Designing an antibody Fv against a Flavobacterium lipocalin-like protein

The target was a lipocalin-like domain-containing protein from Flavobacterium: MKKTALLFSLFLLLSSCSTTNKIGSAENALNGKWNWVSSSGGFIGKTITPASENKKTILEISNSTIKKYENGNLIFESKYAIKEEPSIYGNERKMILFENDMPKQSFEVKDNKLYLSEECNDCYQSEYVRLK

The starting Fv, numbered sequentially along each chain, was: VH: EVKLVESGGGLVKPGGSLKLSCAASGFNFLFWRMSWIRQTPEKRLEWVATIMADNLGTYYPDSVKGRFTISKDNARNTLYLQMSSLRSGDTALYYCTRRNNDIGALDVWGQGTTVTVSS VL: DVLMTQTPLSLPVSLGDQASISCRSSQSLLSKNGYNLLEWYLQKPGQSPKLLIYKASNRASGVPDRFSGSGSGTDFTLKISRVEAEDLGVYYCFQSVHLPLTFGSGTKLEIK

Predicted complex (target, then binder):
Amino acid sequence: MKKTALLFSLFLLLSSCSTTNKIGSAENALNGKWNWVSSSGGFIGKTITPASENKKTILEISNSTIKKYENGNLIFESKYAIKEEPSIYGNERKMILFENDMPKQSFEVKDNKLYLSEECNDCYQSEYVRLK
Amino acid sequence: EVKLVESGGGLVKPGGSLKLSCAASGFNFLFWRMSWIRQTPEKRLEWVATIMADNLGTYYPDSVKGRFTISKDNARNTLYLQMSSLRSGDTALYYCTRRNNDIGALDVWGQGTTVTVSS
Amino acid sequence: DVLMTQTPLSLPVSLGDQASISCRSSQSLLSKNGYNLLEWYLQKPGQSPKLLIYKASNRASGVPDRFSGSGSGTDFTLKISRVEAEDLGVYYCFQSVHLPLTFGSGTKLEIK
């Protein structure tokens, strides 16, 4: 009885610590400058690129702040937080929650690539590459 | 509160052009998907255009594709519908609508602006 | 195009009656993400349409619980448990899965 309750309490503490470390690592991986490579989605699954849209997009991410530049112009800046939440795409995902009114986005960082997904039906999923 | 106000409607001859505007207030509409919906004199509702939040995706039914252009103006918090080669079948009350990202539905509608295409 | 068939086109009721409106689509409205993207809108006389139901069965904010939506795939129903005067108007179903996005032709809820 008491041993079972103790093991359950320890399991909860270990789960909490693991989650905190995972989020901190994710924020660290998100930091940097990112160049937009492509977005895919919409109702027909179309892929758009800087060439197809005549548009260059840079994300600068540091100090829990995301800045978005289009063709060199700052168009968006917000503080953000990371939280794991259920995703419209299934399973839990790491979410960028913006302090302003911008809707949340799920993300994954793999090697030198950042994948951002809008959490709405028939919206875009985007790929960025890290700038040096 | 959250509000959408359309303007720019009027009487126009077939083959003519017209530009509708939709002024948004109470939210930063540039981060939201926006649509134009029209209501015909017979009270049918027809989807006309949708623009994605980042100005990158636009979608139209075949009935207006190539004749109508939806766009956003970031500086003015305003949505536009540029209409050209107008036909009598384009006569309608034109609504500006916001698509809510969380629920995926048209949660805010303006009061509409009337376009009449007649000789 | 996805055809949205509403029945009946006119629904005369007495206040306090239960009302039921059907919407049938020519193609499944189940999205890739597992949601039935079927919405219901009410247009009261002299007003713009207002959202009632989203994702087939979820009430929008401020919508009374006498409204309920149900259905999946191609067959959907809107029910009003006890009709009130403020419920009178035209009800439209709408699908947002397939291009072009399409509305039903409407169902007018009116007093007998």
């Amino acid at each position: 009885m008491k041993k079972t309750a103790l093991l359950f309490s320890l399991f909860l503490l270990l789960s909490s610590c693991s989650t905190t470390n995972k989020i901190g690592s994710a924020e660290n991986a998100l930091n940097g400058k990112w160049n937009w490579v492509s977005s895919s989605g919409g109702f027909i699954g179309k892929t758009i690129t800087p060439a197809s849209e005549n548009k260059k997009t840079i994300l600068e991410i540091s100090n829990s702040t995301i800045k978005k530049y289009e063709n060199g112009n700052l168009i968006f800046e917000s503080k953000y937080a990371i939280k794991e939440e259920p995703s419209i795409y299934g399973n839990e995902r790491k979410m960028i929650l913006f302090e302003n009114d911008m809707p949340k986005q799920s993300f994954e960082v793999k090697d030198n690539k950042l994948y951002l997904s809008e959490e709405c039906n028939d919206c875009y999923q985007s790929e960025y590459v890290r700038l040096k | 509160e959250v509000k959408l106000v359309e303007s720019g409607g009027g009487l126009v001859k077939p083959g003519g052009s017209l530009k509708l505007s939709c002024a948004a207030s109470g939210f930063n509409f540039l981060f939201w998907r926006m649509s134009w919906i029209r209501q015909t004199p017979e009270k049918r509702l027809e989807w006309v255009a949708t623009i994605m939040a980042d100005n990158l995706g636009t979608y139209y039914p075949d009935s207006v594709k190539g004749r109508f252009t939806i766009s956003k103006d970031n500086a003015r918090n305003t949505l536009y519908l540029q209409m050209s080669s107008l036909r009598s079948g384009d006569t309608a009350l034109y609504y500006c609508t916001r698509r809510n990202n969380d629920i995926g539905a048209l949660d805010v509608w303006g009061q509409g602006t009337t376009v009449t295409v007649s000789s | 195009d996805v055809l949205m068939t509403q029945t009946p086109l006119s629904l005369p009721v007495s206040l306090g009656d239960q009302a039921s409106i059907s919407c049938r689509s020519s193609q499944s409205l189940l999205s890739k993400n597992g949601y039935n993207l079927l919405e219901w809108y009410l247009q009261k006389p002299g007003q713009s349409p207002k959202l009632l139901i989203y994702k087939a069965s979820n009430r929008a904010s401020g919508v009374p619980d006498r409204f309920s939506g149900s259905g999946s795939g191609t067959d959907f129903t809107l029910k009003i448990s006890r009709v009130e005067a403020e419920d009178l108007g035209v009800y439209y179903c709408f699908q947002s899965v397939h291009l072009p996005l399409t509305f039903g032709s409407g169902t007018k809820l009116e007093i007998k």

All structures and binding effects described here were computed, and none was measured.

The first trial made the swap S31I in the first loop of the light chain, where serine grazed target N121. Predicted binding was diminished. The mutant could not be placed with confidence, so its contacts were unknown, but a bulky, branched side chain may have crowded this polar spot. Serine stayed.

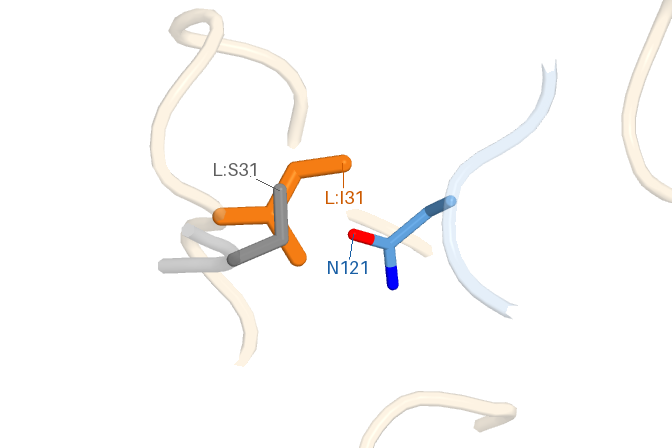
Light S31I is shown near target N121, with the old side chain in gray, the new one in orange and the target in blue. Throughout, dashed lines are the polar contacts of just the one model drawn; only those that persist from model to model count as bonds in the text.

The second trial made heavy N101K in the third heavy loop, where asparagine packed against target P103. In silico, affinity declined sharply relative to the best design so far, still the starting Fv. No reliable pose emerged. Lysine was perhaps too long, or its charge too costly to bury, and the swap was dropped.

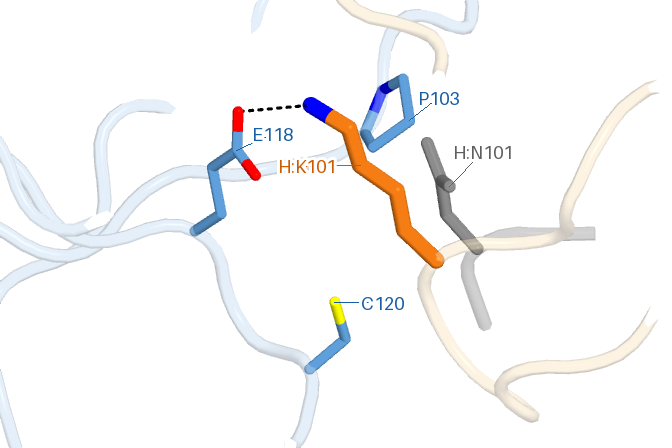
Heavy N101K is shown with target P103, E118 and C120.

Next came heavy R33H in the first heavy loop. Arginine hydrogen-bonded to the backbone of target N121 and lay against target C123. The swap was predicted to make a looser binder. The new contacts were uncertain, but histidine, shorter and mostly uncharged, probably could not match arginine's reach to this target loop. Arginine was retained.

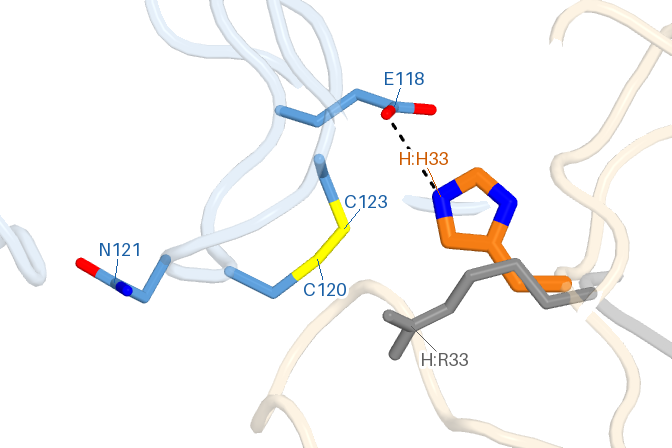
Heavy R33H is shown with target E118, C120, N121 and C123.

The fourth trial made light L99N in the third light loop, where leucine rested on target F43. The mutant's computed binding was greatly diminished. Its placement was unresolved, though a polar amide would plausibly be a poor substitute for leucine against an aromatic ring. The swap was discarded.

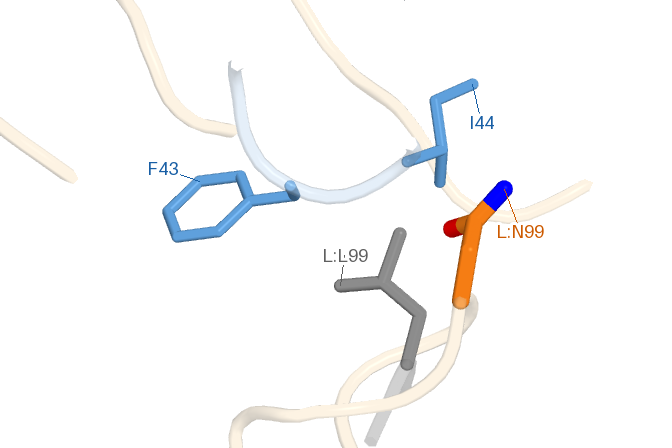
Light L99N is shown with target F43 and I44.

The fifth trial, heavy N28R, replaced an asparagine in the first heavy loop that had no lasting contact with the target. Modelled affinity was on par with the best design so far. Arginine only brushed target D101, apparently too lightly for their opposite charges to matter, and was not kept.

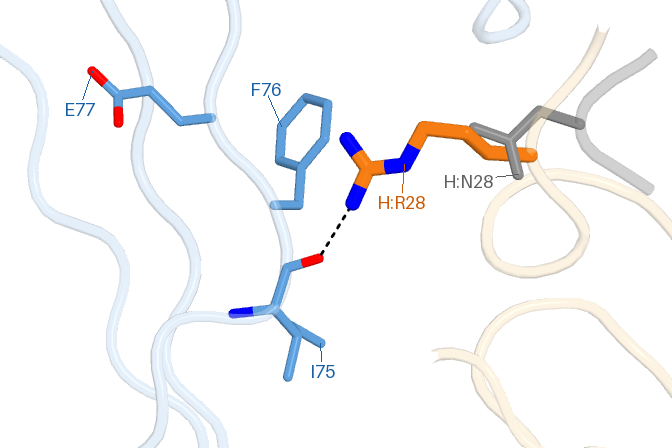
Heavy N28R is shown with target I75, F76 and E77.

The sixth trial, light L101Y, changed another leucine of the third light loop that touched target F43. The result was expected to be a much looser binder. There was no dependable structure to inspect, but tyrosine's ring and hydroxyl may not have fitted the space beside target F43. Leucine stayed.

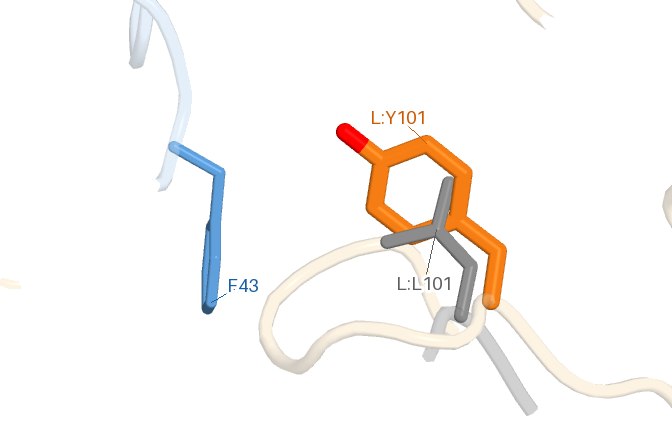
Light L101Y is shown with target F43.

The seventh trial, light S31G, returned to the serine that grazed target N121. Predicted binding was preserved. Glycine made no regular contact, and heavy R33 lost its hydrogen bond to the target N121 backbone. Together with the isoleucine result, this suggested that small size mattered more here than the hydroxyl. The starting Fv remained the best design so far.

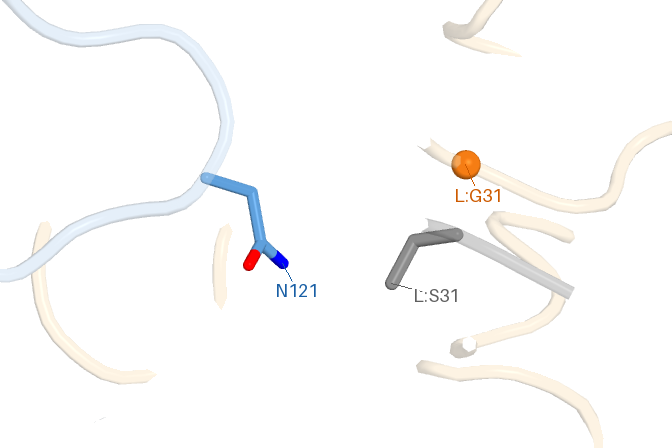
Light S31G is shown with target N121.

The eighth trial made heavy D54E in the second heavy loop, where aspartate just reached target K55. In silico, affinity improved over the best design so far. Glutamate lay against target K68 and formed a salt bridge with it, while its backbone hydrogen-bonded to target K55. Heavy L56 gained packing and a backbone hydrogen bond with target Y124, and heavy N28 met target M102, although light N33 lost its hydrogen bond to target N121. The extra methylene probably brought the carboxylate within range of target K68, outweighing repulsion from nearby target E70 and E118. The swap was carried forward.

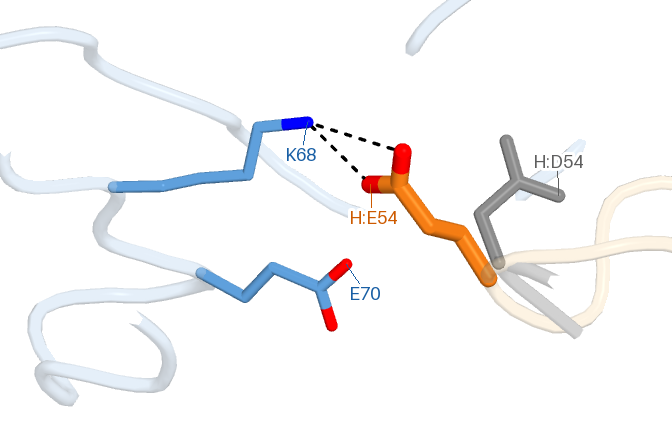
Heavy D54E is shown with target K68 and E70.

The ninth trial, heavy Y59F, removed the hydroxyl from a tyrosine in the same loop that leaned on target F43. This was predicted to loosen binding. Phenylalanine still met target F43 and added target K46, while heavy T50 reached target F43 and light L99 reached target I44. However, heavy R33 lost its bond to the target N121 backbone, and heavy L56 no longer packed against target Y124. The hydroxyl may have helped seat the interface, and tyrosine was retained.

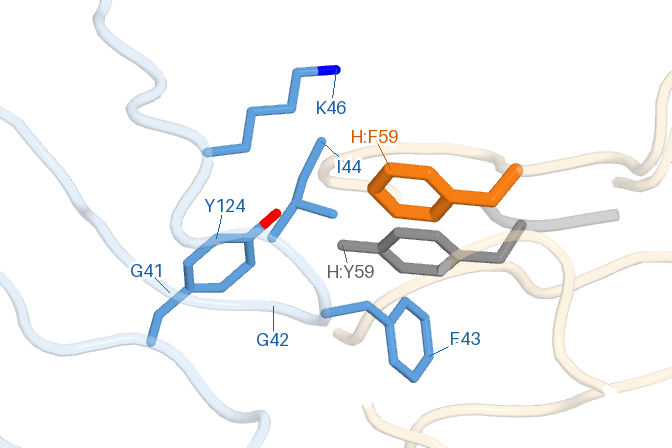
Heavy Y59F is shown with target residues including F43, I44, K46 and Y124.

The tenth trial made heavy N28T, at an asparagine that now rested on target M102. Computed binding was preserved. Threonine hydrogen-bonded to target D101 through both backbone and side chain, in what seemed an even exchange for the old contact. The swap was not adopted.

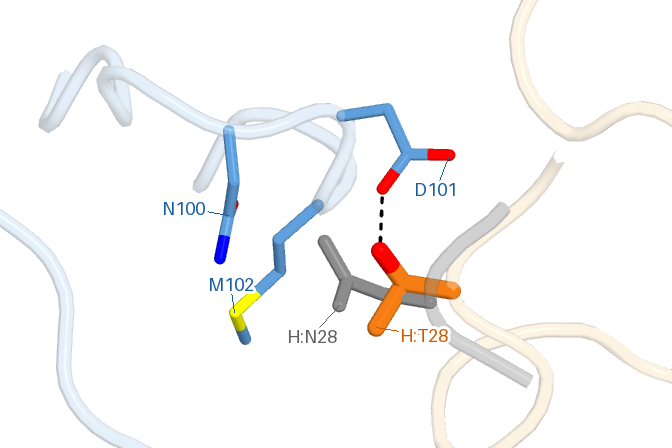
Heavy N28T is shown with target N100, D101 and M102.

The eleventh trial, heavy F29V, changed the neighboring phenylalanine, which made no consistent contact with the target. Modelled affinity rose far above that of the best design so far. Valine made no such contact either, but heavy W32 gained packing with target D101, heavy M52 met target F43, and heavy R33 hydrogen-bonded to the target D122 backbone. Heavy N28 left target M102, and heavy R33 left target C123. Direct contacts did not explain the gain; a smaller side chain may have let the first heavy loop settle differently. The swap was kept alongside heavy D54E.

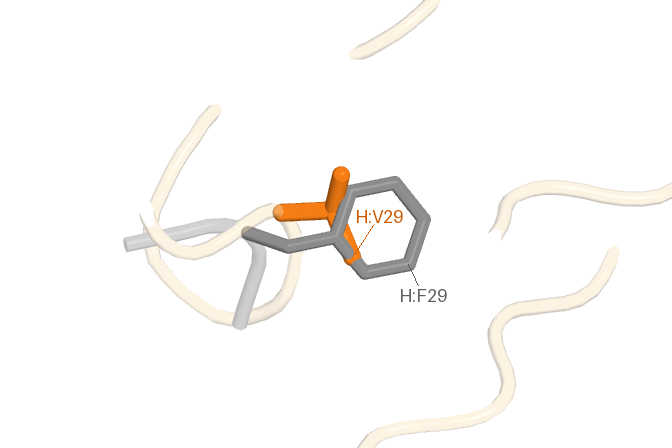
Heavy F29V is shown with no target residue close enough to draw.

The twelfth trial made light S96D in the third light loop, where serine skimmed target F43 and D122. The predicted binding was neither tighter nor looser. Aspartate made the same faint contacts, perhaps staying too far from target D122 for much repulsion. Serine stayed.

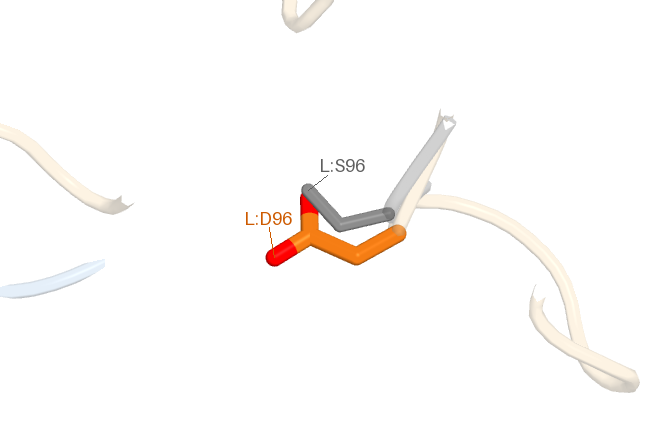
Light S96D is shown with no target residue close enough to draw.

The thirteenth trial, heavy R99H, replaced an arginine in the third heavy loop that hydrogen-bonded to the target N121 backbone. Computed binding was preserved. Histidine did not engage the target steadily, and heavy R33 lost its bond to the target D122 backbone, so these bonds seemed to contribute little. The swap was set aside.

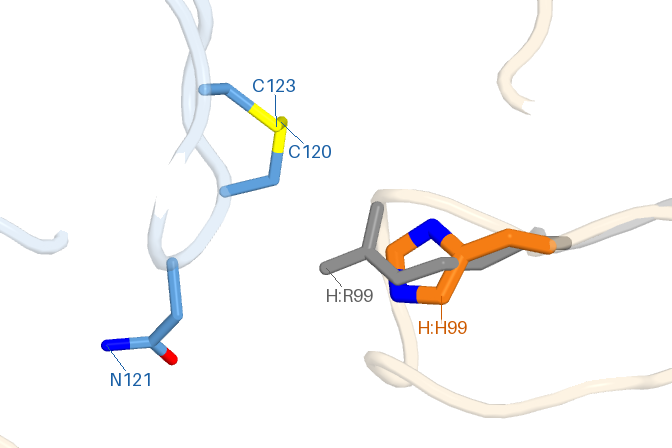
Heavy R99H is shown with target C120, N121 and C123.

The fourteenth trial made heavy R99K at the same arginine, still bonded to target N121. In silico, affinity was level with the best design so far. Lysine kept the charge but not the contact, again suggesting that this bond was dispensable. Arginine remained.

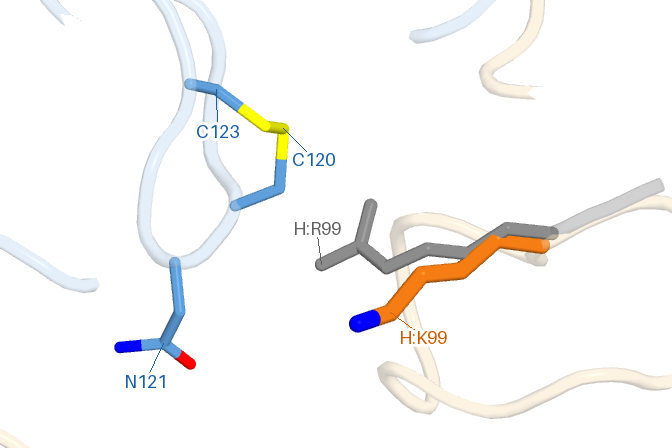
Heavy R99K is shown with target C120, N121 and C123.

The fifteenth trial made heavy G104D, further along that loop, where glycine had no stable contact with the target. The swap was predicted to make a tighter binder. Aspartate hydrogen-bonded to the target N121 backbone, light K32 formed a salt bridge with target D122, and heavy R33 settled against target C120 and C123. Heavy R33 and R99 lost their bonds to the target backbone, and heavy M52 left target F43. The carboxylate probably accepted a hydrogen bond from a backbone amide and helped position this target loop. The swap was kept.

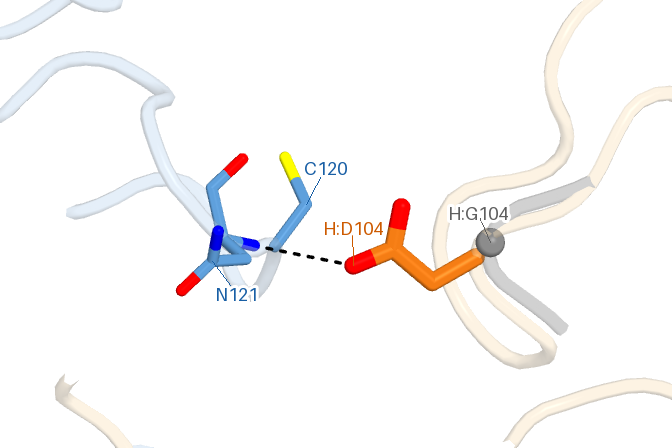
Heavy G104D is shown with target C120 and N121.

The best design overall combined heavy D54E, F29V and G104D. It had a confidently modelled interface and was predicted to bind far better than the start. Its sequence was: VH: EVKLVESGGGLVKPGGSLKLSCAASGFNVLFWRMSWIRQTPEKRLEWVATIMAENLGTYYPDSVKGRFTISKDNARNTLYLQMSSLRSGDTALYYCTRRNNDIDALDVWGQGTTVTVSS VL: DVLMTQTPLSLPVSLGDQASISCRSSQSLLSKNGYNLLEWYLQKPGQSPKLLIYKASNRASGVPDRFSGSGSGTDFTLKISRVEAEDLGVYYCFQSVHLPLTFGSGTKLEIK

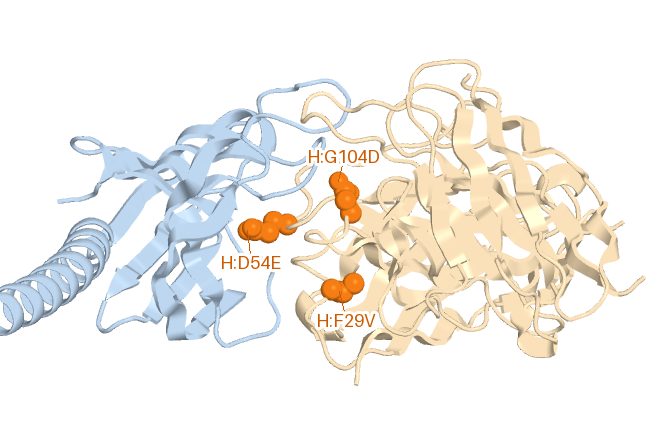
The final complex is shown with the target in pale blue, the binder in pale orange and the changed side chains as orange spheres.

The predictions favored a hydrophobic cradle for target F43, made of light L99, light L101 and heavy Y59, the tyrosine also hydrogen-bonding to the target F43 backbone and target Y124. They favored glutamate at heavy 54 to reach target K68 and aspartate at heavy 104 for the target N121 backbone. Arginine at heavy 33 suited target C120 and C123, and asparagine at heavy 101 suited target P103. Behind the interface, valine was preferred to phenylalanine at heavy 29.

Other contacts in the final model went untested. Aromatic heavy F31 and W32 covered target F76 and D101 to P103, heavy M52 and L56 met target Y124, and light N33 and Y35 met target I88. Heavy R98 and light K32 formed salt bridges with target D101 and D122, respectively.

Heavy 28, heavy 99 and light 96 tolerated the swaps tried. The predictions disfavored bulk at light 31, a polar amide at light 99, a large ring at light 101, lysine at heavy 101, histidine at heavy 33 and loss of the hydroxyl at heavy 59.